How does a helical protein grip a surface made of β-strands? The site on this DUF6299 domain-containing protein mixes aromatic and aliphatic side chains with small serines and glycines and scattered charges. A binder has to cover the greasy parts without leaving polar groups buried and unpaired.

Target sequence: MSSRPALATAAGATLLLLAAGPAAPAEPYETVSVDPTGRVAADGAVTLSGTYRCTGGTGPVFVSSSVGQGSPTVKHGIGGTRAVCDGMDHRWENTGKPTPGHLKPGAARGEATLMELRPEGGLPLPRFHAAQQQDITLTEG

Starting binder, a 68-residue minibinder with two helices: QSFSEKELIELIEQYMFVLEKLEGMIENAEESEDPEDREEYQKLYDKAKSALEILLRELAELEAEEDQ

Predicted starting complex, target first:
């Protein structure tokens, strides 16, 4: 009758789903970029920046960003900015202070995502308008 | 139940990603972000977490129904 105990052990498959990154489907002309240079201040605050372009949407859209150094699986969230999705190019700039001591001047990987949280039946249904991962350099400042 | 198993897994995946991004945005908002944005991010986080819990329950129920 029940053959599902083996599917319960598919916790590993669930973990694989967690590791499935933001392969966001983008509208043909929607983009987001991360500038090749970011800043890390003496107090540990990190600033990332870039450009974006988006259209449409029925809910708020955000430029979310993150950065990591060393391990490819470790990312630190660096703020978020509300996007203006009017079909025109805009710049974004996010500043945040991740856990002290984890980010230093030097090579890093930055990431930006245009993420909409569309209200659907009272739930914030996600739509991903664009995403980019970029090798960047953090400079002291 | 309006979603297939594949659709549920995809939505769960998306909400887990959303929660990760919102958590990072909340964590760093007080350093250089507009304080009003932190409150908005927290509200969205709470709603997305609730959505995820609903979807996980639906997936578990769908998996149980496929056992005969």
């Amino acid at each position: 009758m029940s053959s599902r105990p083996a599917l319960a052990t598919a916790a590993g498959a669930t973990l694989l789903l967690l590791a499935a990154g933001p392969a966001a489907p983008a509208e043909p002309y929607e983009t987001v970029s991360v500038d090749p240079t970011g800043r890390v201040a003496a107090d540990g605050a990190v600033t990332l920046s870039g450009t974006y372009r988006c259209t449409g949407g029925t809910g708020p859209v955000f430029v979310s960003s993150s950065v990591g150094q060393g391990s490819p699986t470790v990312k630190h969230g660096i703020g978020g900015t509300r996007a203006v999705c009017d079909g025109m190019d805009h710049r974004w700039e996010n500043t945040g202070k991740p856990t002290p001591g984890h980010l230093k001047p030097g090579a890093a990987r930055g990431e930006a995502t245009l993420m909409e949280l569309r209200p659907e039946g009272g739930l914030p249904l996600p739509r991903f308008h664009a995403a980019q991962q970029q090798d960047i350099t953090l400079t002291e400042g | 139940q309006s979603f297939s198993e594949k659709e549920l897994i995809e939505l769960i995946e998306q909400y887990m990603f959303v929660l990760e991004k919102l958590e990072g945005m909340i964590e760093n908002a007080e350093e250089s972000e507009d304080p009003e944005d932190r409150e908005e991010y927290q509200k969205l986080y709470d709603k997305a977490k609730s959505a995820l819990e609903i979807l996980l329950r639906e997936l578990a129920e769908l998996e149980a129904e496929e056992d005969q």

Every structure and binding outcome here is computed, with no experimental measurement behind it. Mutations are always in the binder, and each mutant is compared with the parent sequence, meaning the best design so far.

Q: What does I9F/Q14Y/Q68W do? In helix 1, Q14 grazes the target's P126, while I9 makes no steady contact, and neither does the terminal Q68.

A: Predicted binding is reduced. The model cannot place this mutant reliably, so there are no contacts to explain why these aromatics fail to help.

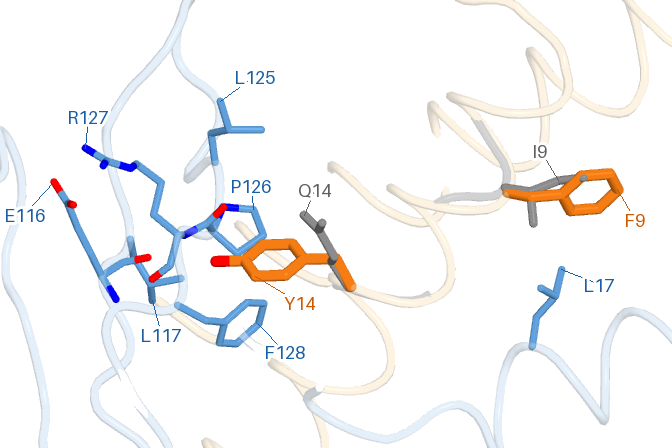
Q14Y and I9F near the target's P126 and F128, with old side chains in gray, new ones in orange and target residues in blue. The close-ups each come from a single predicted structure, whose polar contacts are dashed; the text goes by what most predictions agree on, which may be fewer bonds.

Q: What about Y15F/S32D/D67N? Y15, in helix 1, lies against the target's P124 and P126 and hydrogen-bonds to the P124 backbone. S32 brushes the target's T95, and D67 has no steady partner.

A: The mutant is less likely to bind, by the model, and its pose is uncertain. Phenylalanine cannot make the hydrogen bond, but the other mutations could also be responsible.

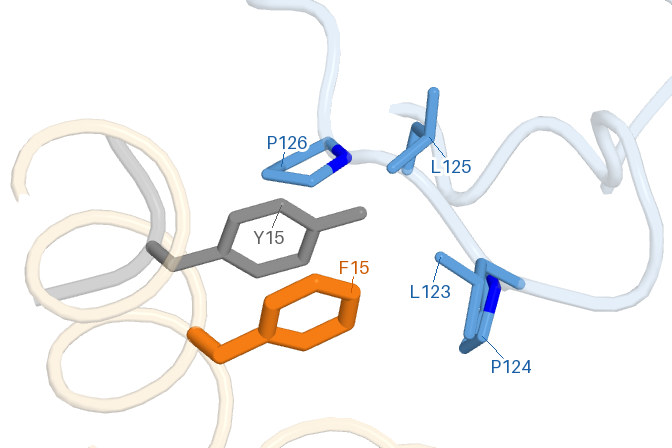
Y15F beside the target's L123, P124, L125 and P126.

Q: How does E13Y/Q14Y fare? E13, in helix 1, makes no lasting contact, and Q14 just reaches the target's P126.

A: The pair is expected to hurt, and no dependable pose emerges. Both mutants carrying Q14Y lose ground, which casts suspicion on that ring, though neither tests it alone.

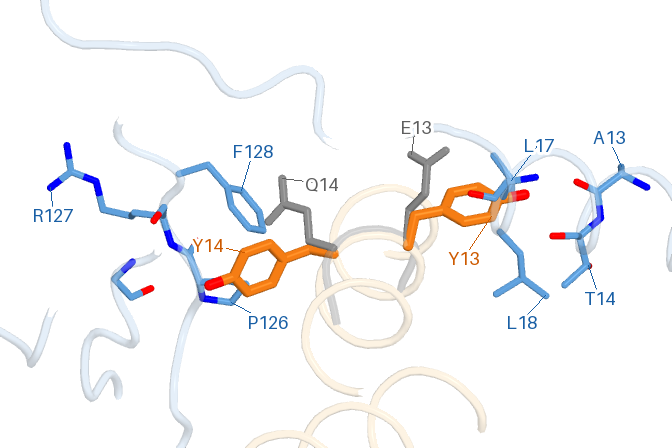
Q14Y and E13Y near the target's P126, R127 and F128.

Q: What follows from Y41F/E63K, both in helix 2? Y41 rests on the target's F62, and E63 has no steady contact.

A: Predicted binding is essentially unchanged, and the parent sequence stays. F41 still meets F62, and K63 finds no partner. The pose shifts, bringing Q14 onto the target's P126 and taking A51 off its L123. The ring seems sufficient for the F62 contact.

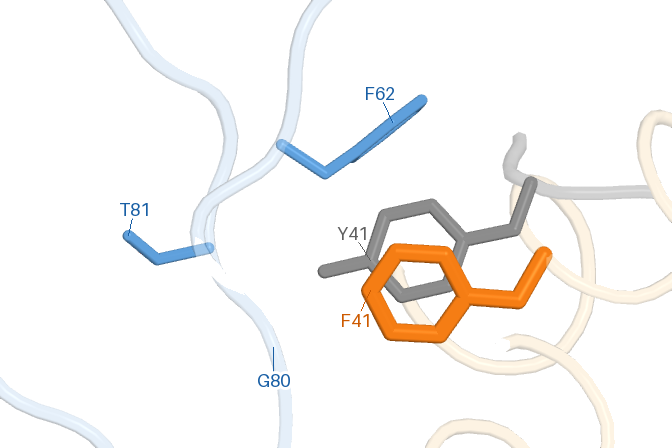
Y41F with the target's F62, G80 and T81.

Q: And I9M/E40L? I9 has no regular target neighbor, whereas E40, in helix 2, forms a salt bridge with the target's R82.

A: This combination is expected to hurt. The model settles on no clear pose. Leucine cannot pair with arginine's charge, a plausible cause, although I9M comes along with it.

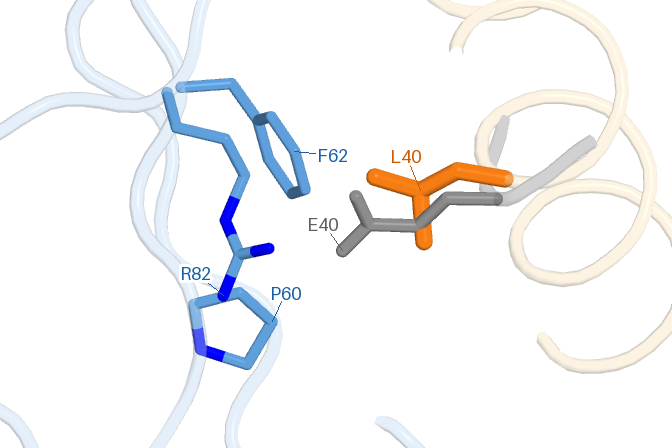
E40L with the target's P60, F62 and R82.

Q: What happens with K21H/L55I? K21, in helix 1, touches the target's S64 and M115, hydrogen-bonds to its S66 and forms a salt bridge with its E111. L55, in helix 2, has no steady contact.

A: Predicted binding is improved, and this becomes the parent sequence. H21 lies against the target's S64 and S65, I55 has no partner, and a shifted pose brings Q14 onto the target's P126. A compact ring may sit well on the small serines, but the salt bridge is gone, and neither mutation can take the credit alone.

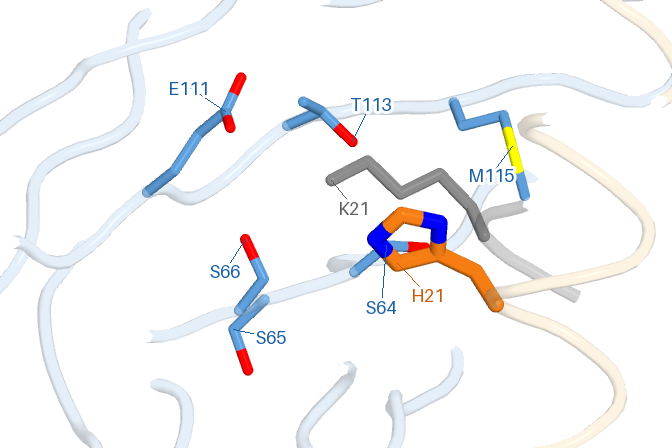
K21H among the target's S64, S65, S66, E111 and M115.

Q: Where does H21K/L22A/A48E lead? H21 sits on the target's S64 and S65. L22 lightly touches the target's L117, and A48, in helix 2, its P124.

A: The mutant is far less likely to bind, by the model, and has no trustworthy pose. Lysine served at 21 in the starting design, so the likelier trouble is a shortened hydrophobic side chain at 22 or a charge beside nonpolar surface at 48.

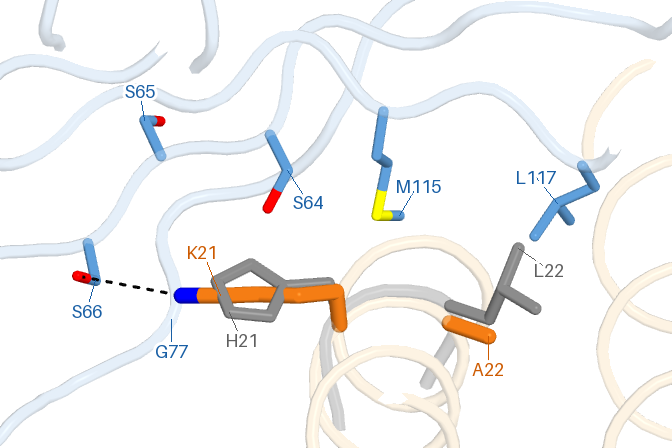
H21K and L22A with the target's S64, S65, M115 and L117.

Q: What does Y15F do alone? Y15 still contacts the target's P124 and P126 and hydrogen-bonds to the P124 backbone.

A: It is expected to hurt. F15 covers the target's P124, L125 and P126 but makes no hydrogen bond. Elsewhere, H21 gains one to the target's S64, and M25 leaves its G79. In this parent sequence, the extra packing apparently does not repay the loss of the hydroxyl.

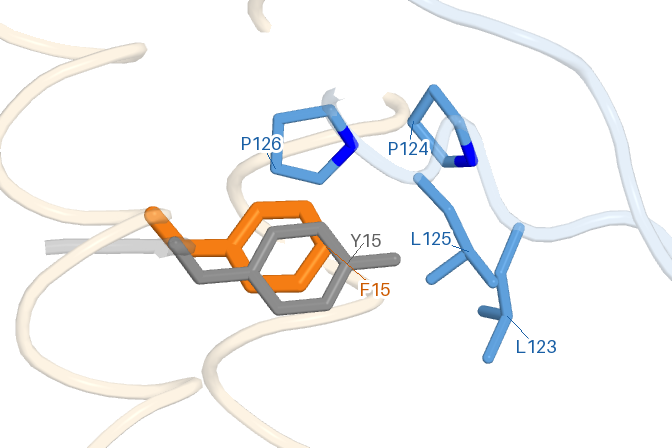
Y15F alongside the target's L123 through P126.

Q: And S32D alone? At the end of helix 1, S32 now has no steady target contact.

A: The mutant is more likely to bind, by the model, and becomes the parent sequence. D32 has no partner either, and M25 loses its contact with the target's G79, so the contacts do not explain the gain. The earlier triple mutant carried this same mutation, showing how a group can hide a useful member.

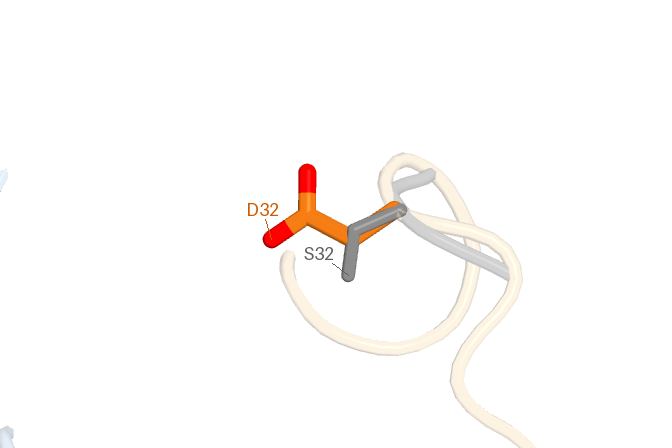
S32D, with no target residue close enough to be drawn.

Q: What comes of V18I/M25L/A48G? In helix 1, V18 nestles against the target's M115, L117 and P126, and M25 against its F62 and G80. A48 skims the target's P124.

A: Predicted binding is sharply reduced, and the binder cannot be placed with confidence. Isoleucine may crowd valine's niche, leucine may lack methionine's reach, and glycine tends to loosen a helix. Their effects cannot be separated here.

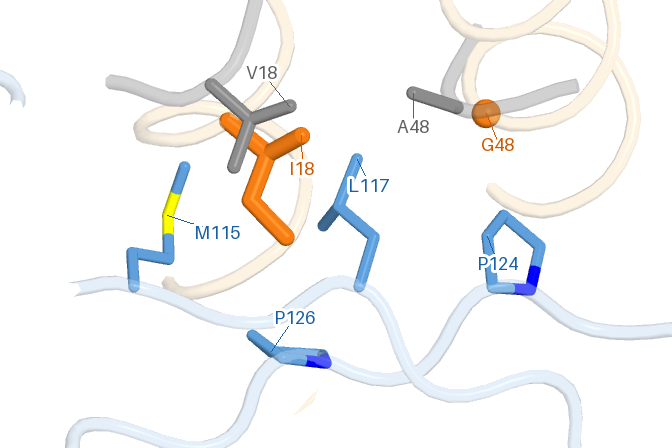
V18I and A48G with the target's M115, L117, P124 and P126.

Q: Does E66N matter? E66, near the end of helix 2, has no steady contact.

A: Predicted binding is about the same, so the parent sequence is kept. N66 likewise has no partner, suggesting that this charge contributes little to the interface.

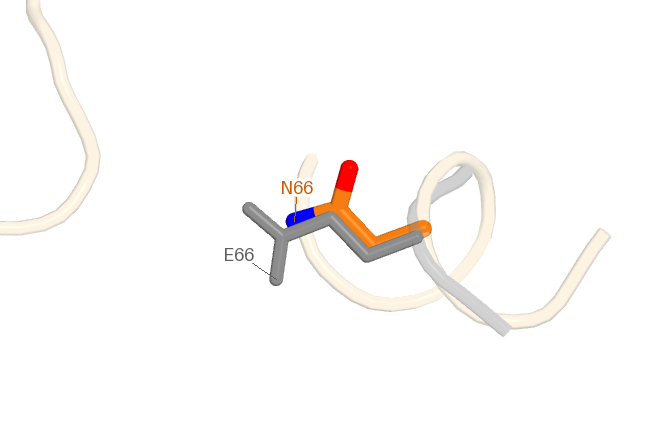
E66N, with no target residue near enough to show.

Q: What does Y41F do without E63K? Y41 still leans on the target's F62.

A: The mutant is less likely to bind, by the model. F41 keeps F62, but the pose moves. L44 reaches the target's P60, while A51 leaves its L123 and E20 loses a hydrogen bond to its G77 backbone. Since the earlier pair was neutral, any benefit of the hydroxyl probably depends on the surrounding sequence.

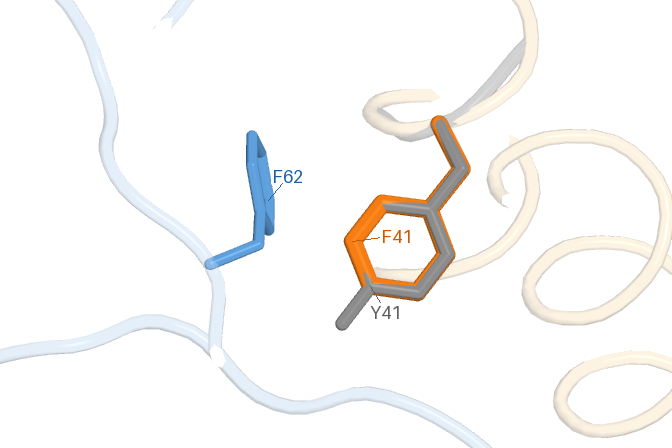
Y41F next to the target's F62.

Q: How about A48Y? The small A48 only just touches the target's P124.

A: Predicted binding is reduced. Y48 contacts the target's L117, P124 and P126 and hydrogen-bonds to its R118 backbone, and F3 and I55 reach its L123. But the pose shifts, pulling F17 off the target's S64 and V18 off its M115. The ring probably wedges helix 1 away, so new contacts come at the expense of established ones.

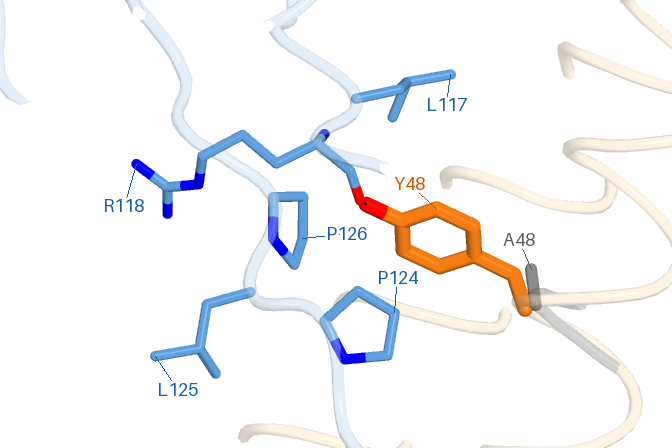
A48Y among the target's L117, R118, P124 and P126.

Q: What about E40D, which shortens the acid that pairs with the target's R82?

A: It is expected to hurt. D40 has no steady contact. L44 gains the target's P60, while E20 and A51 lose its G77 and L123, respectively. Aspartate keeps the charge but seems too short to deliver it. Together with E40L, this suggests that both charge and reach matter.

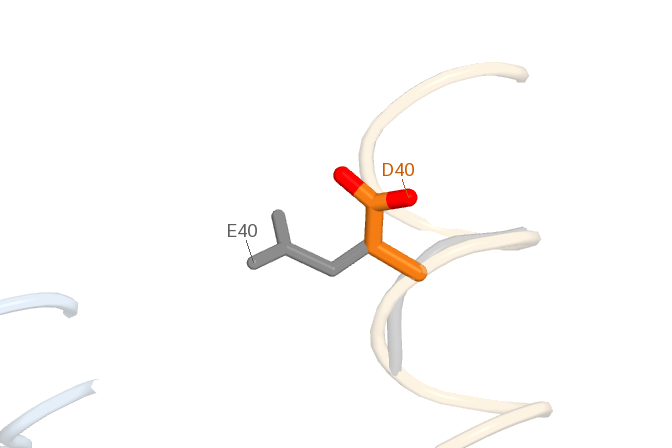
E40D, with no target residue within drawing range.

Q: What results from H21R/P35K/L44A? H21 now touches the target's S64, G77 and G79 and hydrogen-bonds to its S65 backbone. In helix 2, P35 has no steady contact, and L44 lies on the target's F62 and L117.

A: Predicted binding is greatly improved, making this the parent sequence. R21 lies along the target's S64 and M115 and restores the salt bridge to its E111. A44 keeps F62, and K35 has no partner. L22, M25 and A48 gain the target's F62, T81 and L117, respectively, while F17 leaves its S64 and E20 its G77. Arginine supplies charge and a long packing surface, and alanine may let the helices settle closer to the target, but no mutant isolates either effect or that of P35K.

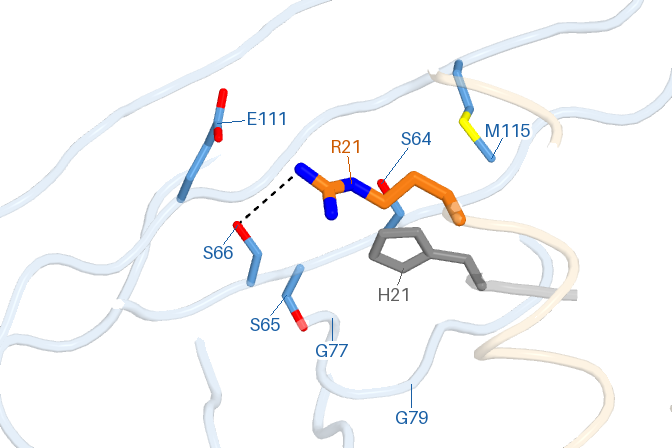
H21R with the target's S64, S65, G77, E111 and M115.

Q: What does Y15F do in this setting? Y15 retains its contacts with the target's P124 and P126, including the backbone hydrogen bond.

A: Predicted binding hardly changes, and the parent sequence stands. F15 rests on the target's L125 and P126 without the hydrogen bond. The remodelled interface may depend less on the hydroxyl, whose value seems to vary with context.

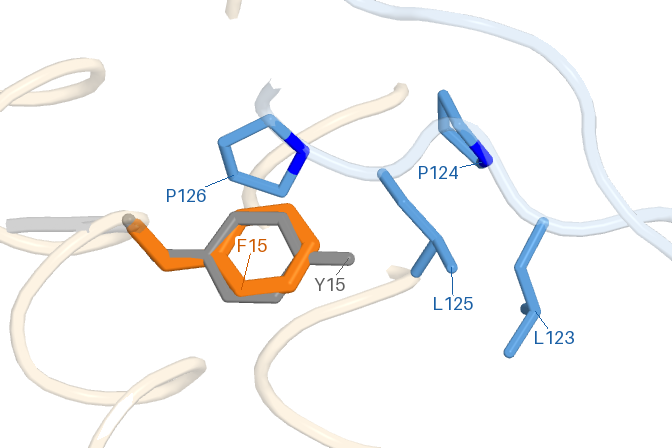
Y15F near the target's P124, L125 and P126.

Q: What is the effect of L11K/F17M, both in helix 1? L11 brushes the target's L125 and P126, and F17 spreads over its T113, M115 and F128.

A: The pair is expected to hurt badly. K11 has no steady contact, and M17 keeps only F128. R21, A44 and A48 also lose the target's M115, F62 and L117, respectively. A flexible methionine probably cannot replace the broad ring, though the new charge near nonpolar surface may share the blame.

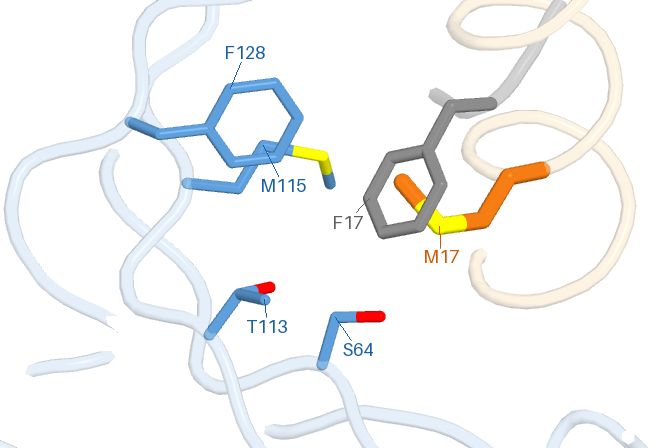
F17M with the target's S64, T113, M115 and F128.

The best design overall is the parent sequence formed by H21R/P35K/L44A. It differs from the start by K21R/S32D/P35K/L44A/L55I, has a confidently modelled interface, and is far more likely to bind, by the model.

Final binder: QSFSEKELIELIEQYMFVLERLEGMIENAEEDEDKEDREEYQKAYDKAKSALEIILRELAELEAEEDQ

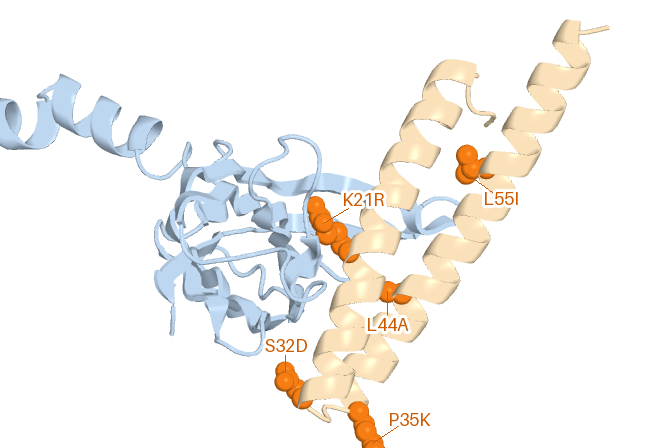
The final complex, with the target in pale blue, the binder in pale orange and side chains that differ from the start as orange spheres.

What, then, does this target want? The predictions favor a nonpolar face on helix 1, with an aromatic F17 over the target's T113, M115 and F128, and a compact V18 against its M115, L117 and F128. Q14 and Y15 cover the target's P126, and tyrosine is the safer ring at 15, although its hydrogen bond is dispensable in the final setting. L22, M25, Y41 and A44 gather around the target's F62, while the small A48 and A51 fit against its L117 and P124.

The predictions also favor long charged side chains, with R21 reaching the target's E111 and E40 its R82. D32 helps for reasons the contacts leave open. The mutations to avoid are a shorter acid at 40 and a bulky ring at 48, and, on evidence from combined mutations only, tyrosine at 14, loss of the ring at 17, and new charges beside the hydrophobic patch.